Nanobody substitutions against UPF0235 protein DEP26_05345

The target is UPF0235 protein DEP26_05345, from the Parcubacteria group: MILTLFVKPNARENAILEWVDKDTLKVSVKATPEKGKANKELIQFLSNEWNIPKSAIVITRGITAKIKQLTISNEYQKQLKQKHPS

The starting nanobody, numbered sequentially rather than by an antibody scheme, is: QVQLVESGGGLVQAGGSLRLSCAASGSLSGVDVMGWYRQAPGKQRELVAAILSDGQTYYADSVKGRFTISRDNAKNTVYLQMNSLKPGDTAVYYCNLSLYSGSTYRSYWGQGTQVTVSS

Folding the sequences together gives this model.
Amino acid sequence: MILTLFVKPNARENAILEWVDKDTLKVSVKATPEKGKANKELIQFLSNEWNIPKSAIVITRGITAKIKQLTISNEYQKQLKQKHPS
Amino acid sequence: QVQLVESGGGLVQAGGSLRLSCAASGSLSGVDVMGWYRQAPGKQRELVAAILSDGQTYYADSVKGRFTISRDNAKNTVYLQMNSLKPGDTAVYYCNLSLYSGSTYRSYWGQGTQVTVSS
Repeated sequence: MILTLFVKPNARENAILEWVDKDTLKVSVKATPEKGKANKELIQFLSNEWNIPKSAIVITRGITAKIKQLTISNEYQKQLKQKHPS
Repeated sequence: QVQLVESGGGLVQAGGSLRLSCAASGSLSGVDVMGWYRQAPGKQRELVAAILSDGQTYYADSVKGRFTISRDNAKNTVYLQMNSLKPGDTAVYYCNLSLYSGSTYRSYWGQGTQVTVSS
């Protein structure tokens, strides 16, 4: 499962702001855009939000960019679809 | 409040070009993301291209090298230049804009413009 994220760093809160379509979301994180900090906080936040292990969430494109692609392990796709209204 | 109006759609032969425009009215201070989405008959809406306030761009793999997103801040308008059009590009194209007013997130959609590519 591949997701496209628009990430807003330096936000007041970690939040899923909007599911723009089934594969695209806008997310805010509190961390600064310093290398690795925003990414680590993003992964931790989504792991908790979706109740999946951090290892199931891999940034496959845009490691240093605000526009990222995440790959979610296929074994959690059904669980994730139940949390995201289609 | 922000309103978005798409234009520039129409009927075009395969291999042709169209330029879509999305004109925004209202205050655009705090704009974060502007993007183009499309929905073909019987399909779910999908992201085509986006541009961030820092100029960073994104393109879906199906349109890379053929489509170019840009904006004109003086006109509060975002554009999608669509070249080498294919029948598979036929869809209603929607503009989306998100912004922050302070810490408050807001998102807006246009009503869409039809693009039809004939073989």

All structures and outcomes here are computed, so each verdict comes from a model and not from a laboratory measurement.

Q: What does N96D/L97W/S98E, in the binder's CDR3, do to the starting design?

A: It is predicted to impair binding greatly. Binder N96 and S98 originally hydrogen-bond to target K26, while binder L97 has no lasting contact. Acids might seem natural partners for a lysine, but the model cannot place this variant reliably, so the cause remains open. The starting design stays the current lead.

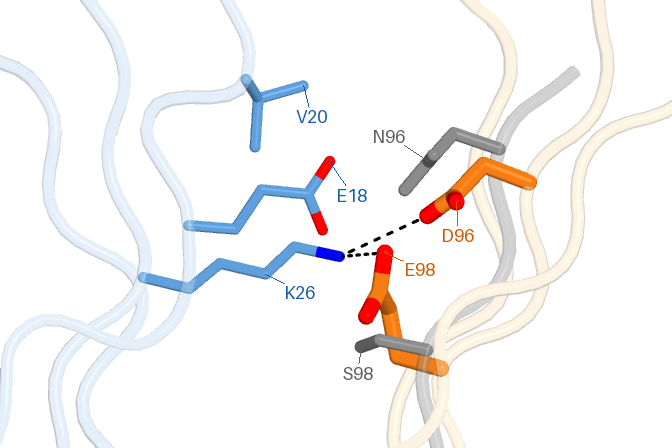
Binder S98E and N96D are shown with target E18, V20 and K26, with old side chains gray, new ones orange and target residues blue. The close-ups each come from a single predicted structure, whose polar contacts are dashed; some don't hold up in repeat predictions, and the text doesn't count them.

Q: How does V33I/Y58F/L99N, with a substitution in each CDR, fare?

A: It scores above the starting design and becomes the current lead. Binder I33 keeps valine's contact with target F6 and also reaches target K26. Binder F58 lies against target T4 and I67, as tyrosine does, and adds R61 and Q69, perhaps because the ring settles better without its hydroxyl. Binder position 99 makes no steady contact either way. The three substitutions share the credit.

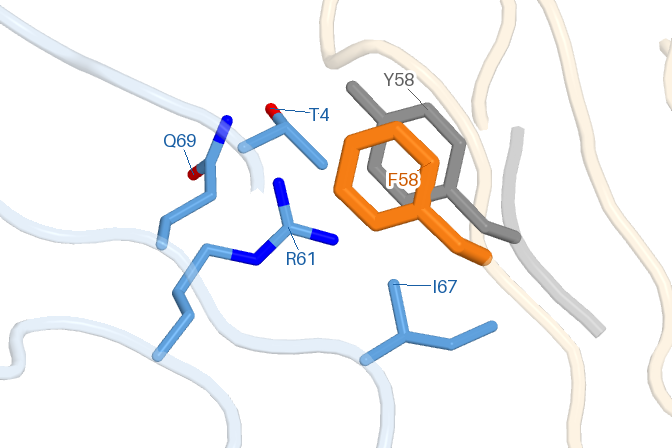
Binder Y58F is shown with target T4, R61, I67 and Q69.

Q: What happens with L52G/Y105F, in CDR2 and CDR3?

A: The variant scores far below the current lead. Binder L52 rests on target F6, K66 and I67, whereas glycine only grazes I67, and the salt bridge from binder D54 to target K66 disappears. Binder F105 keeps tyrosine's contacts with target L17 and K26, so the missing leucine side chain is the likelier cause.

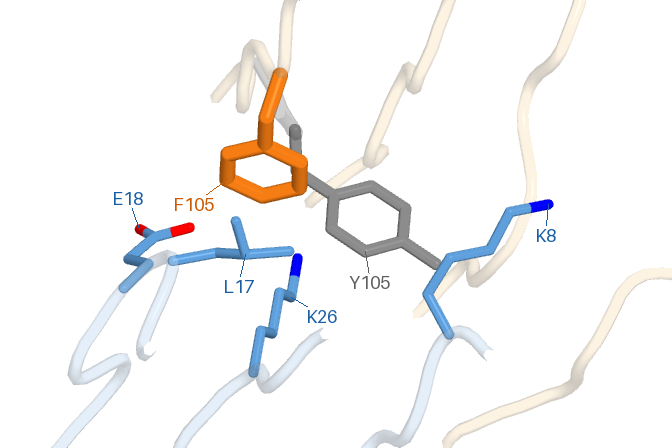
Binder Y105F appears with target K8, L17, E18 and K26.

Q: And F58Y/Y100V?

A: Predicted binding is much impaired. With its hydroxyl back, binder residue 58 loses target R61 and Q69 and keeps T4 and I67. In CDR3, binder V100 still meets target K8, though valine offers less surface than a ring to lysine's long carbon chain. Either substitution could be costly.

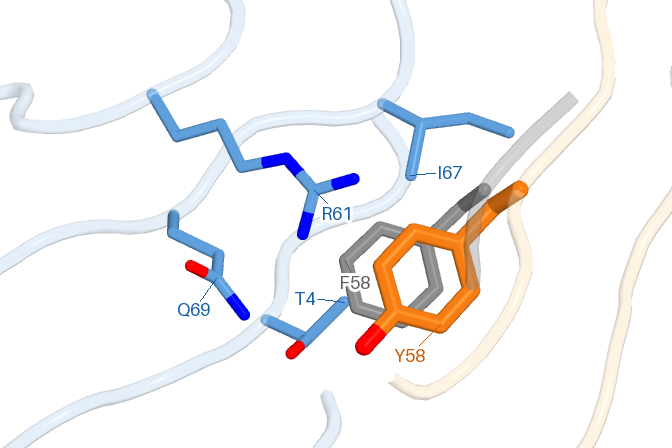
Binder F58Y is drawn with target T4, R61, I67 and Q69.

Q: What comes of L52E/F58I, both in CDR2?

A: This pair scores below the current lead. Binder E52 hydrogen-bonds to the backbone of target K66 and I67 but gives up leucine's contact with target F6, and binder D54 loses its salt bridge. Binder I58 holds target I67 and Q69 but not T4 or R61. The new hydrogen bonds apparently do not repay these losses.

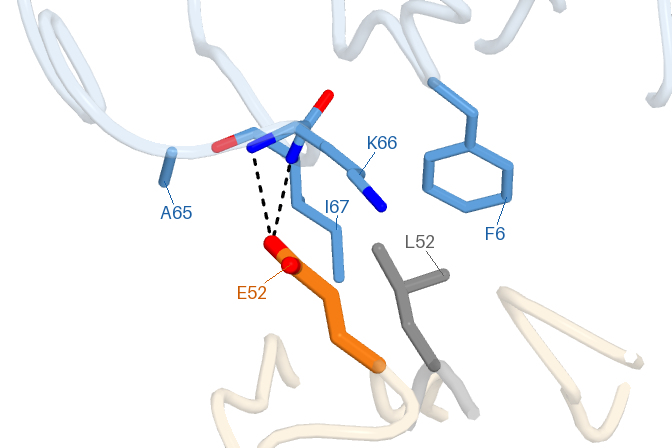
Binder L52E is shown with target F6, A65, K66 and I67.

Q: Where does G30N/F58Y/N99L land?

A: It scores far below the current lead. Binder positions 30 and 99 have no stable contact before or after, while Y58 again lacks phenylalanine's reach to target R61 and Q69. Nearby, binder Q56 loses its contact with target A65 and its hydrogen bond to the I67 backbone. Suspicion falls on the hydroxyl, though indirect effects of the other substitutions remain possible.

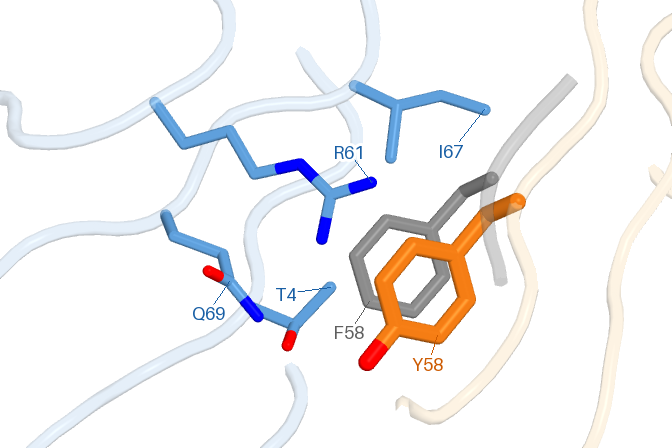
Target T4, R61, I67 and Q69 accompany binder F58Y.

Q: What is the effect of Y100S/S107N, both in CDR3?

A: It is predicted to impair binding severely. Binder S100 only brushes target K8, against which tyrosine packs. Binder N107 keeps serine's hydrogen bond to target E18 and touches V20, but drops the bond to K26. Salt bridges appear from binder D32 to target K26 and from binder R45 to target D21, yet they do not rescue the variant.

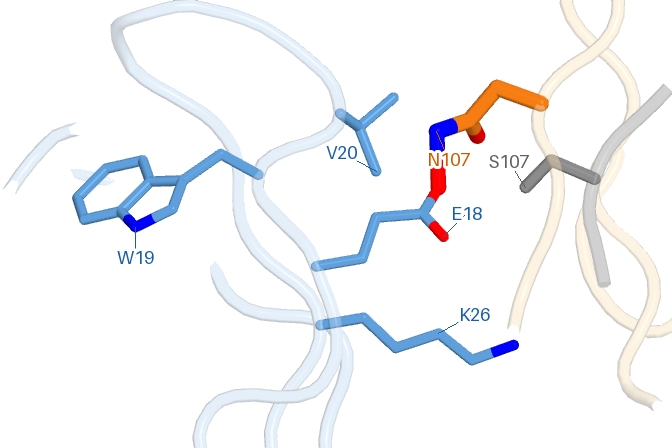
Binder S107N appears with target E18, W19, V20 and K26.

Q: How about Q56D/Y59D/Y100M?

A: This variant also scores far below the current lead. Binder Q56 hydrogen-bonds to the backbone of target K66 and I67, and the backbone of binder Y59 bonds to target R61. Neither aspartate holds a steady contact, and at 56 the side chain may simply be too short. Binder M100 keeps target K8 and adds L17 and K26, which hints that the trouble lies in CDR2.

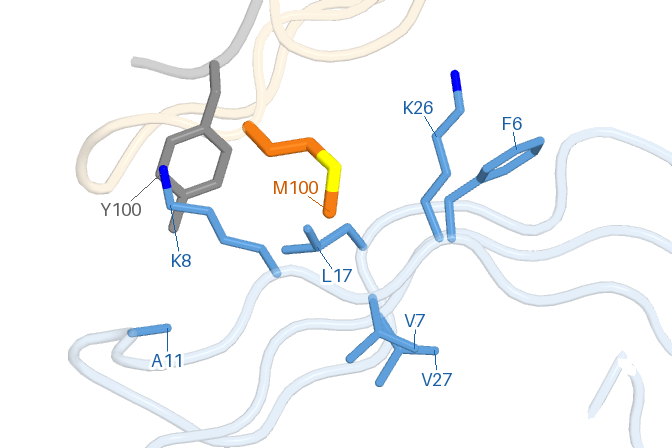
Binder Y100M is shown with target residues including F6, K8, L17 and K26.

Q: What follows from L52F/Y100F?

A: A large impairment of binding is predicted. Binder F52 touches the same target residues as leucine, F6, K66 and I67, and binder F100 adds target L17 to K8, so their own contacts do not explain the result. However, binder Q56 loses target A65 and its bond to the K66 backbone, and binder L47 leaves target T4. The bulkier ring at 52 may be displacing its neighbours.

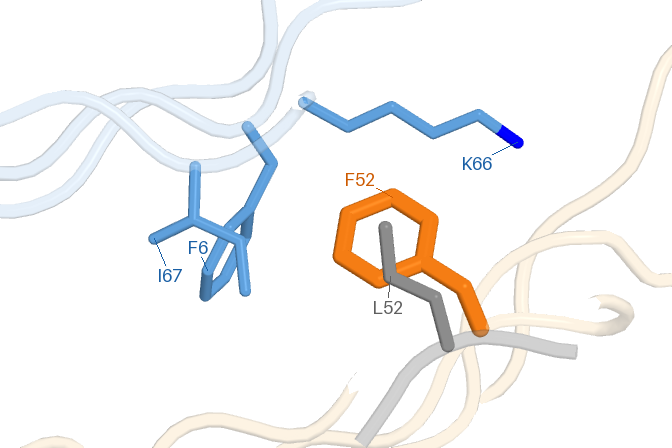
Binder L52F is drawn with target F6, K66 and I67.

Q: How does I33L/Y100H, in CDR1 and CDR3, compare?

A: It scores below the current lead. Binder L33 still meets target F6 and K26, and binder H100 still meets target K8. The visible losses lie elsewhere, including hydrogen bonds from binder Q56 to the target I67 backbone and from binder S98 to target K26. Small changes of shape may therefore shift the wider fit.

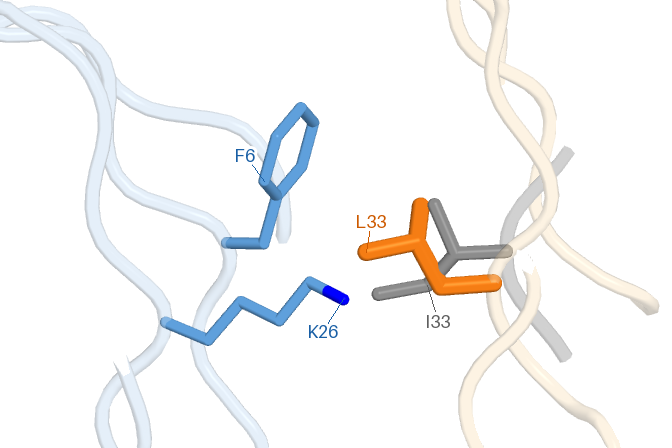
Binder I33L is shown with target F6 and K26.

Q: What does Y100L/S103W do in CDR3?

A: It is predicted to impair binding sharply. Binder L100 retains target K8, and binder W103 lies against target R12, which serine scarcely reaches. Binder Q56 loses its bond to the target I67 backbone, but otherwise the contacts offer little to explain so large a drop.

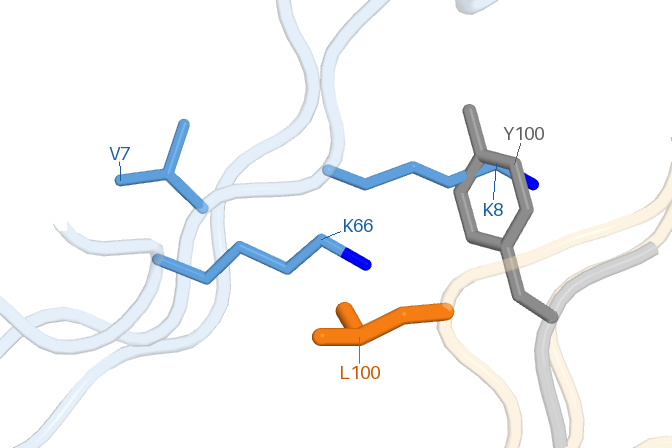
Binder Y100L appears with target V7, K8 and K66, with the old binder laid onto the new pose.

Q: And Y59W/S107T?

A: The pair scores below the current lead. Binder T107 preserves serine's hydrogen bonds to target E18 and K26 and adds packing against E18. Binder W59, however, loses the backbone hydrogen bond to target R61 and hardly meets that residue. A larger side chain can shift its own backbone, which is a plausible cause here.

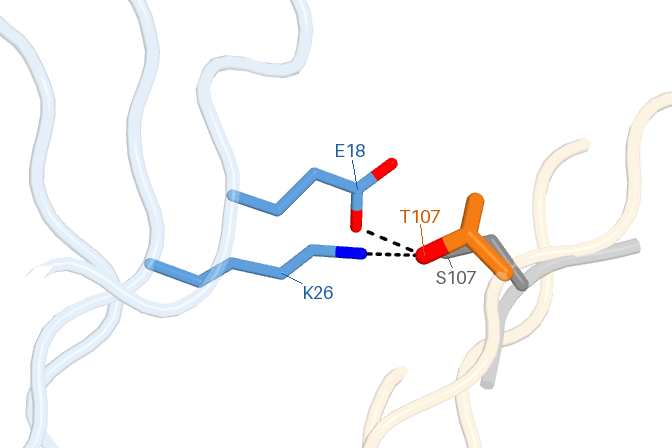
Binder S107T is shown with target E18 and K26.

Q: What results from F58Q/Y59Q/Y100W?

A: Modelled binding is heavily impaired. Binder Q58 keeps only target I67, losing T4, R61 and Q69, and binder Q59 no longer holds target R61. Binder W100 spreads from target K8 onto L17 and S28. As with methionine there, broader contact in CDR3 does not appear to offset a loosened CDR2.

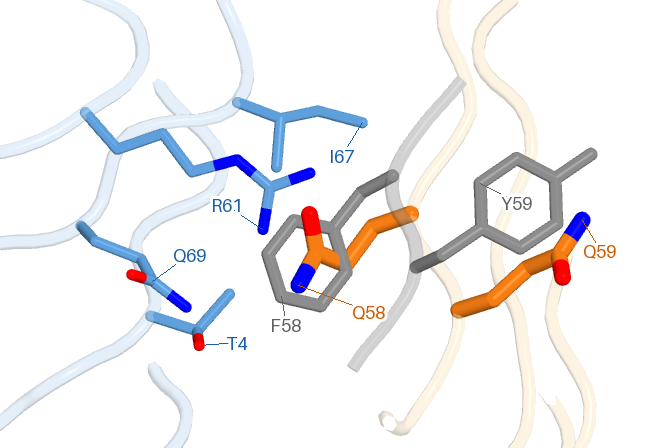
Binder F58Q and Y59Q are drawn with target T4, R61, I67 and Q69.

Q: How does Y100Q/S107K turn out?

A: It scores far below the current lead, and the modelled complex is too uncertain to read new contacts from. The variant removes the binder ring lying on target K8 and the hydroxyl bonded to target E18 and K26. A lysine at 107 could pair with E18 but might be repelled by K26, though that is conjecture.

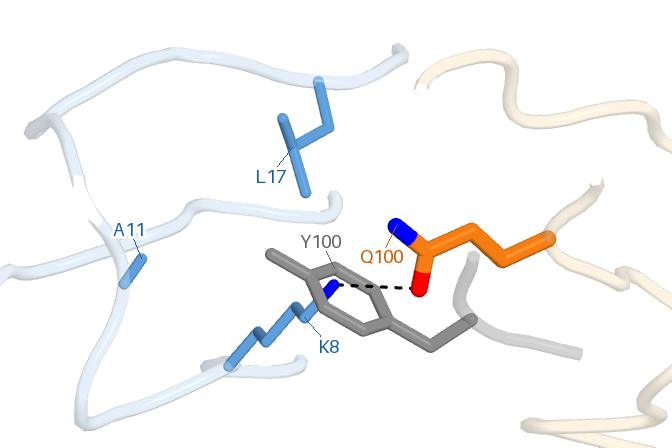
Binder Y100Q appears with target K8, A11 and L17.

Q: What about F58P/Y100D?

A: Binding is predicted to be greatly impaired, and again no dependable arrangement emerges. The binder loses the ring covering target T4, R61, I67 and Q69 as well as the ring on target K8. Proline may also distort the CDR2 backbone, and any attraction between aspartate and K8 seems insufficient.

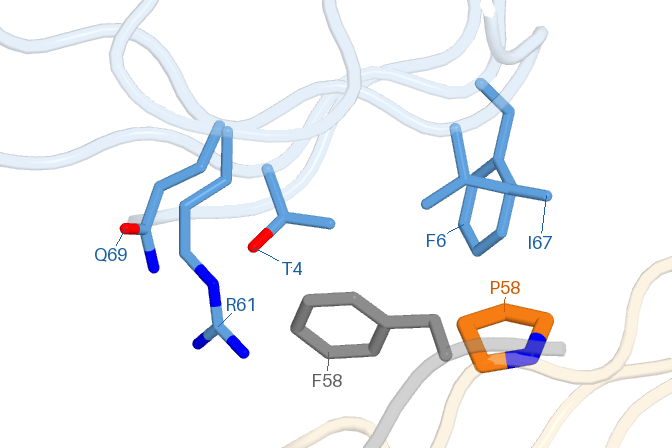
Binder F58P is shown with target T4, F6, R61, I67 and Q69.

Q: What happens with G30N/Q56E, in CDR1 and CDR2?

A: It is predicted to improve binding, and becomes the current lead. Binder E56 keeps glutamine's packing against target A65 and K66 and its bonds to the K66 and I67 backbone, and now also packs against I67. Unlike aspartate, glutamate preserves glutamine's length, and its charge may suit the neighbouring target lysine. Binder N30, like glycine, has no steady contact, but an indirect contribution cannot be excluded.

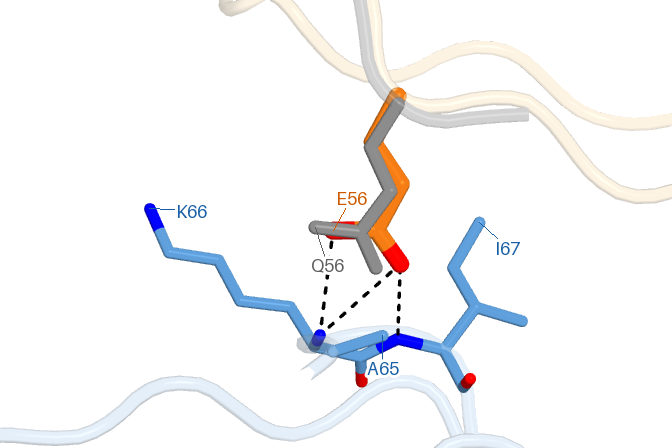
Binder Q56E is drawn with target A65, K66 and I67.

Q: Where does I33F/Y100S land?

A: It scores far below the current lead. Binder F33 keeps target F6 and K26, while binder S100 keeps target K8 but loses L17. Farther off, binder F58 leaves target R61 and Q69, and the salt bridge between binder D61 and target R61 breaks. Adding bulk in one place while removing it in another may tilt the binder.

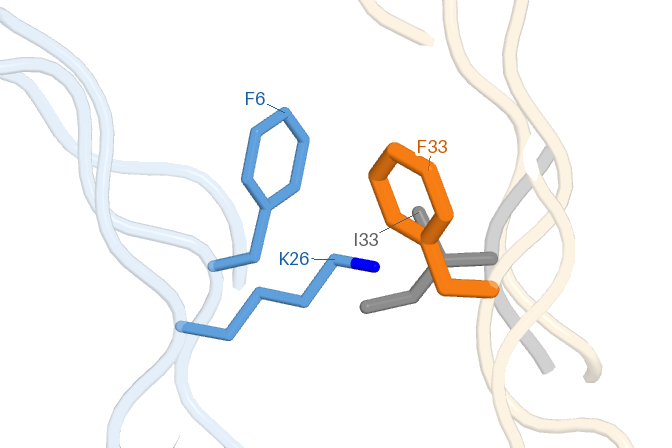
Binder I33F appears with target F6 and K26.

Q: How does Y100F/Y105N, both in CDR3, fare?

A: It scores above the current lead and replaces it. Binder Y100 lies on target K8 and L17, whereas F100 lies along the target strand at F6, V7 and K8. Binder N105 gives up tyrosine's packing and its hydrogen bonds to target E18 and K26, and only skims L17 and E18. Meanwhile, binder S98 and the N99 backbone engage target K26. The framework shifts too: binder Y37 trades target V20 for T24, and binder R45 and L47 lose their contacts with target V20 and F6, respectively.

The smaller residue at 105 may let CDR3 settle differently. Y100F scores far lower when paired with L52F in an earlier lead, so the gain can be assigned only to the present pair.

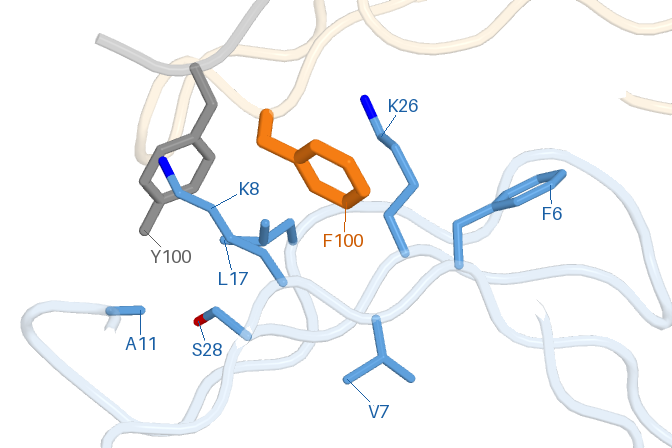
Binder Y100F is shown with target residues including F6, V7, K8, L17 and K26.

The best design overall carries G30N/V33I/Q56E/Y58F/L99N/Y100F/Y105N. It scores far above the starting design, and its interface is predicted with confidence. Its sequence is: QVQLVESGGGLVQAGGSLRLSCAASGSLSNVDIMGWYRQAPGKQRELVAAILSDGETFYADSVKGRFTISRDNAKNTVYLQMNSLKPGDTAVYYCNLSNFSGSTNRSYWGQGTQVTVSS

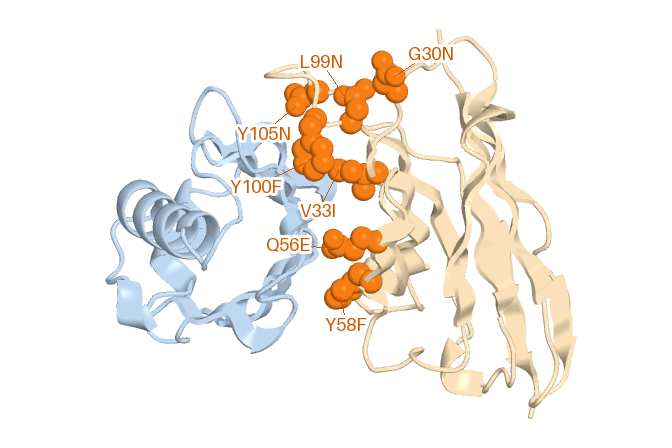
The whole final complex is shown with the target pale blue, the binder pale orange and the side chains that differ from the start as orange spheres.

For this target, the predictions favor well-sized nonpolar side chains on its strands, accompanied by hydrogen bonds and salt bridges. Because every variant combines substitutions, the preference at any one position is an inference. Binder I33 and A50 cover target F6, binder L52 covers target K66 and I67, and binder F58 spans target T4, R61, I67 and Q69. Phenylalanine at 58 has particularly consistent support, since every variant that replaces it scores lower, including those that restore tyrosine.

On the polar side, the predictions favor acids near the target's basic residues: binder D54 and E56 at target K66, and binder D61 at target R61. Binder position 56 appears to need enough length to reach the target backbone, and Y59 maintains a backbone bond to target R61. In CDR3, the favored combination is F100 along target F6 to K8, the smaller N105, and S107 bonded to target E18. The binder's framework contributes too, with Y37, Q44, R45 and W109 meeting the target between V20 and T24, and L47 resting on target T4.

The predictions disfavor variants with glycine, glutamate or phenylalanine at binder position 52, leucine or phenylalanine at 33, aspartate at 56, or the replacements tried at 59 and 107. At binder position 100, every variant with something other than tyrosine or phenylalanine scores lower. Charge matching alone is a poor guide, as the variant with acids at binder 96 and 98 suggests, and a new contact tends not to help when the hold of CDR2 on target R61, K66 and I67 loosens at the same time.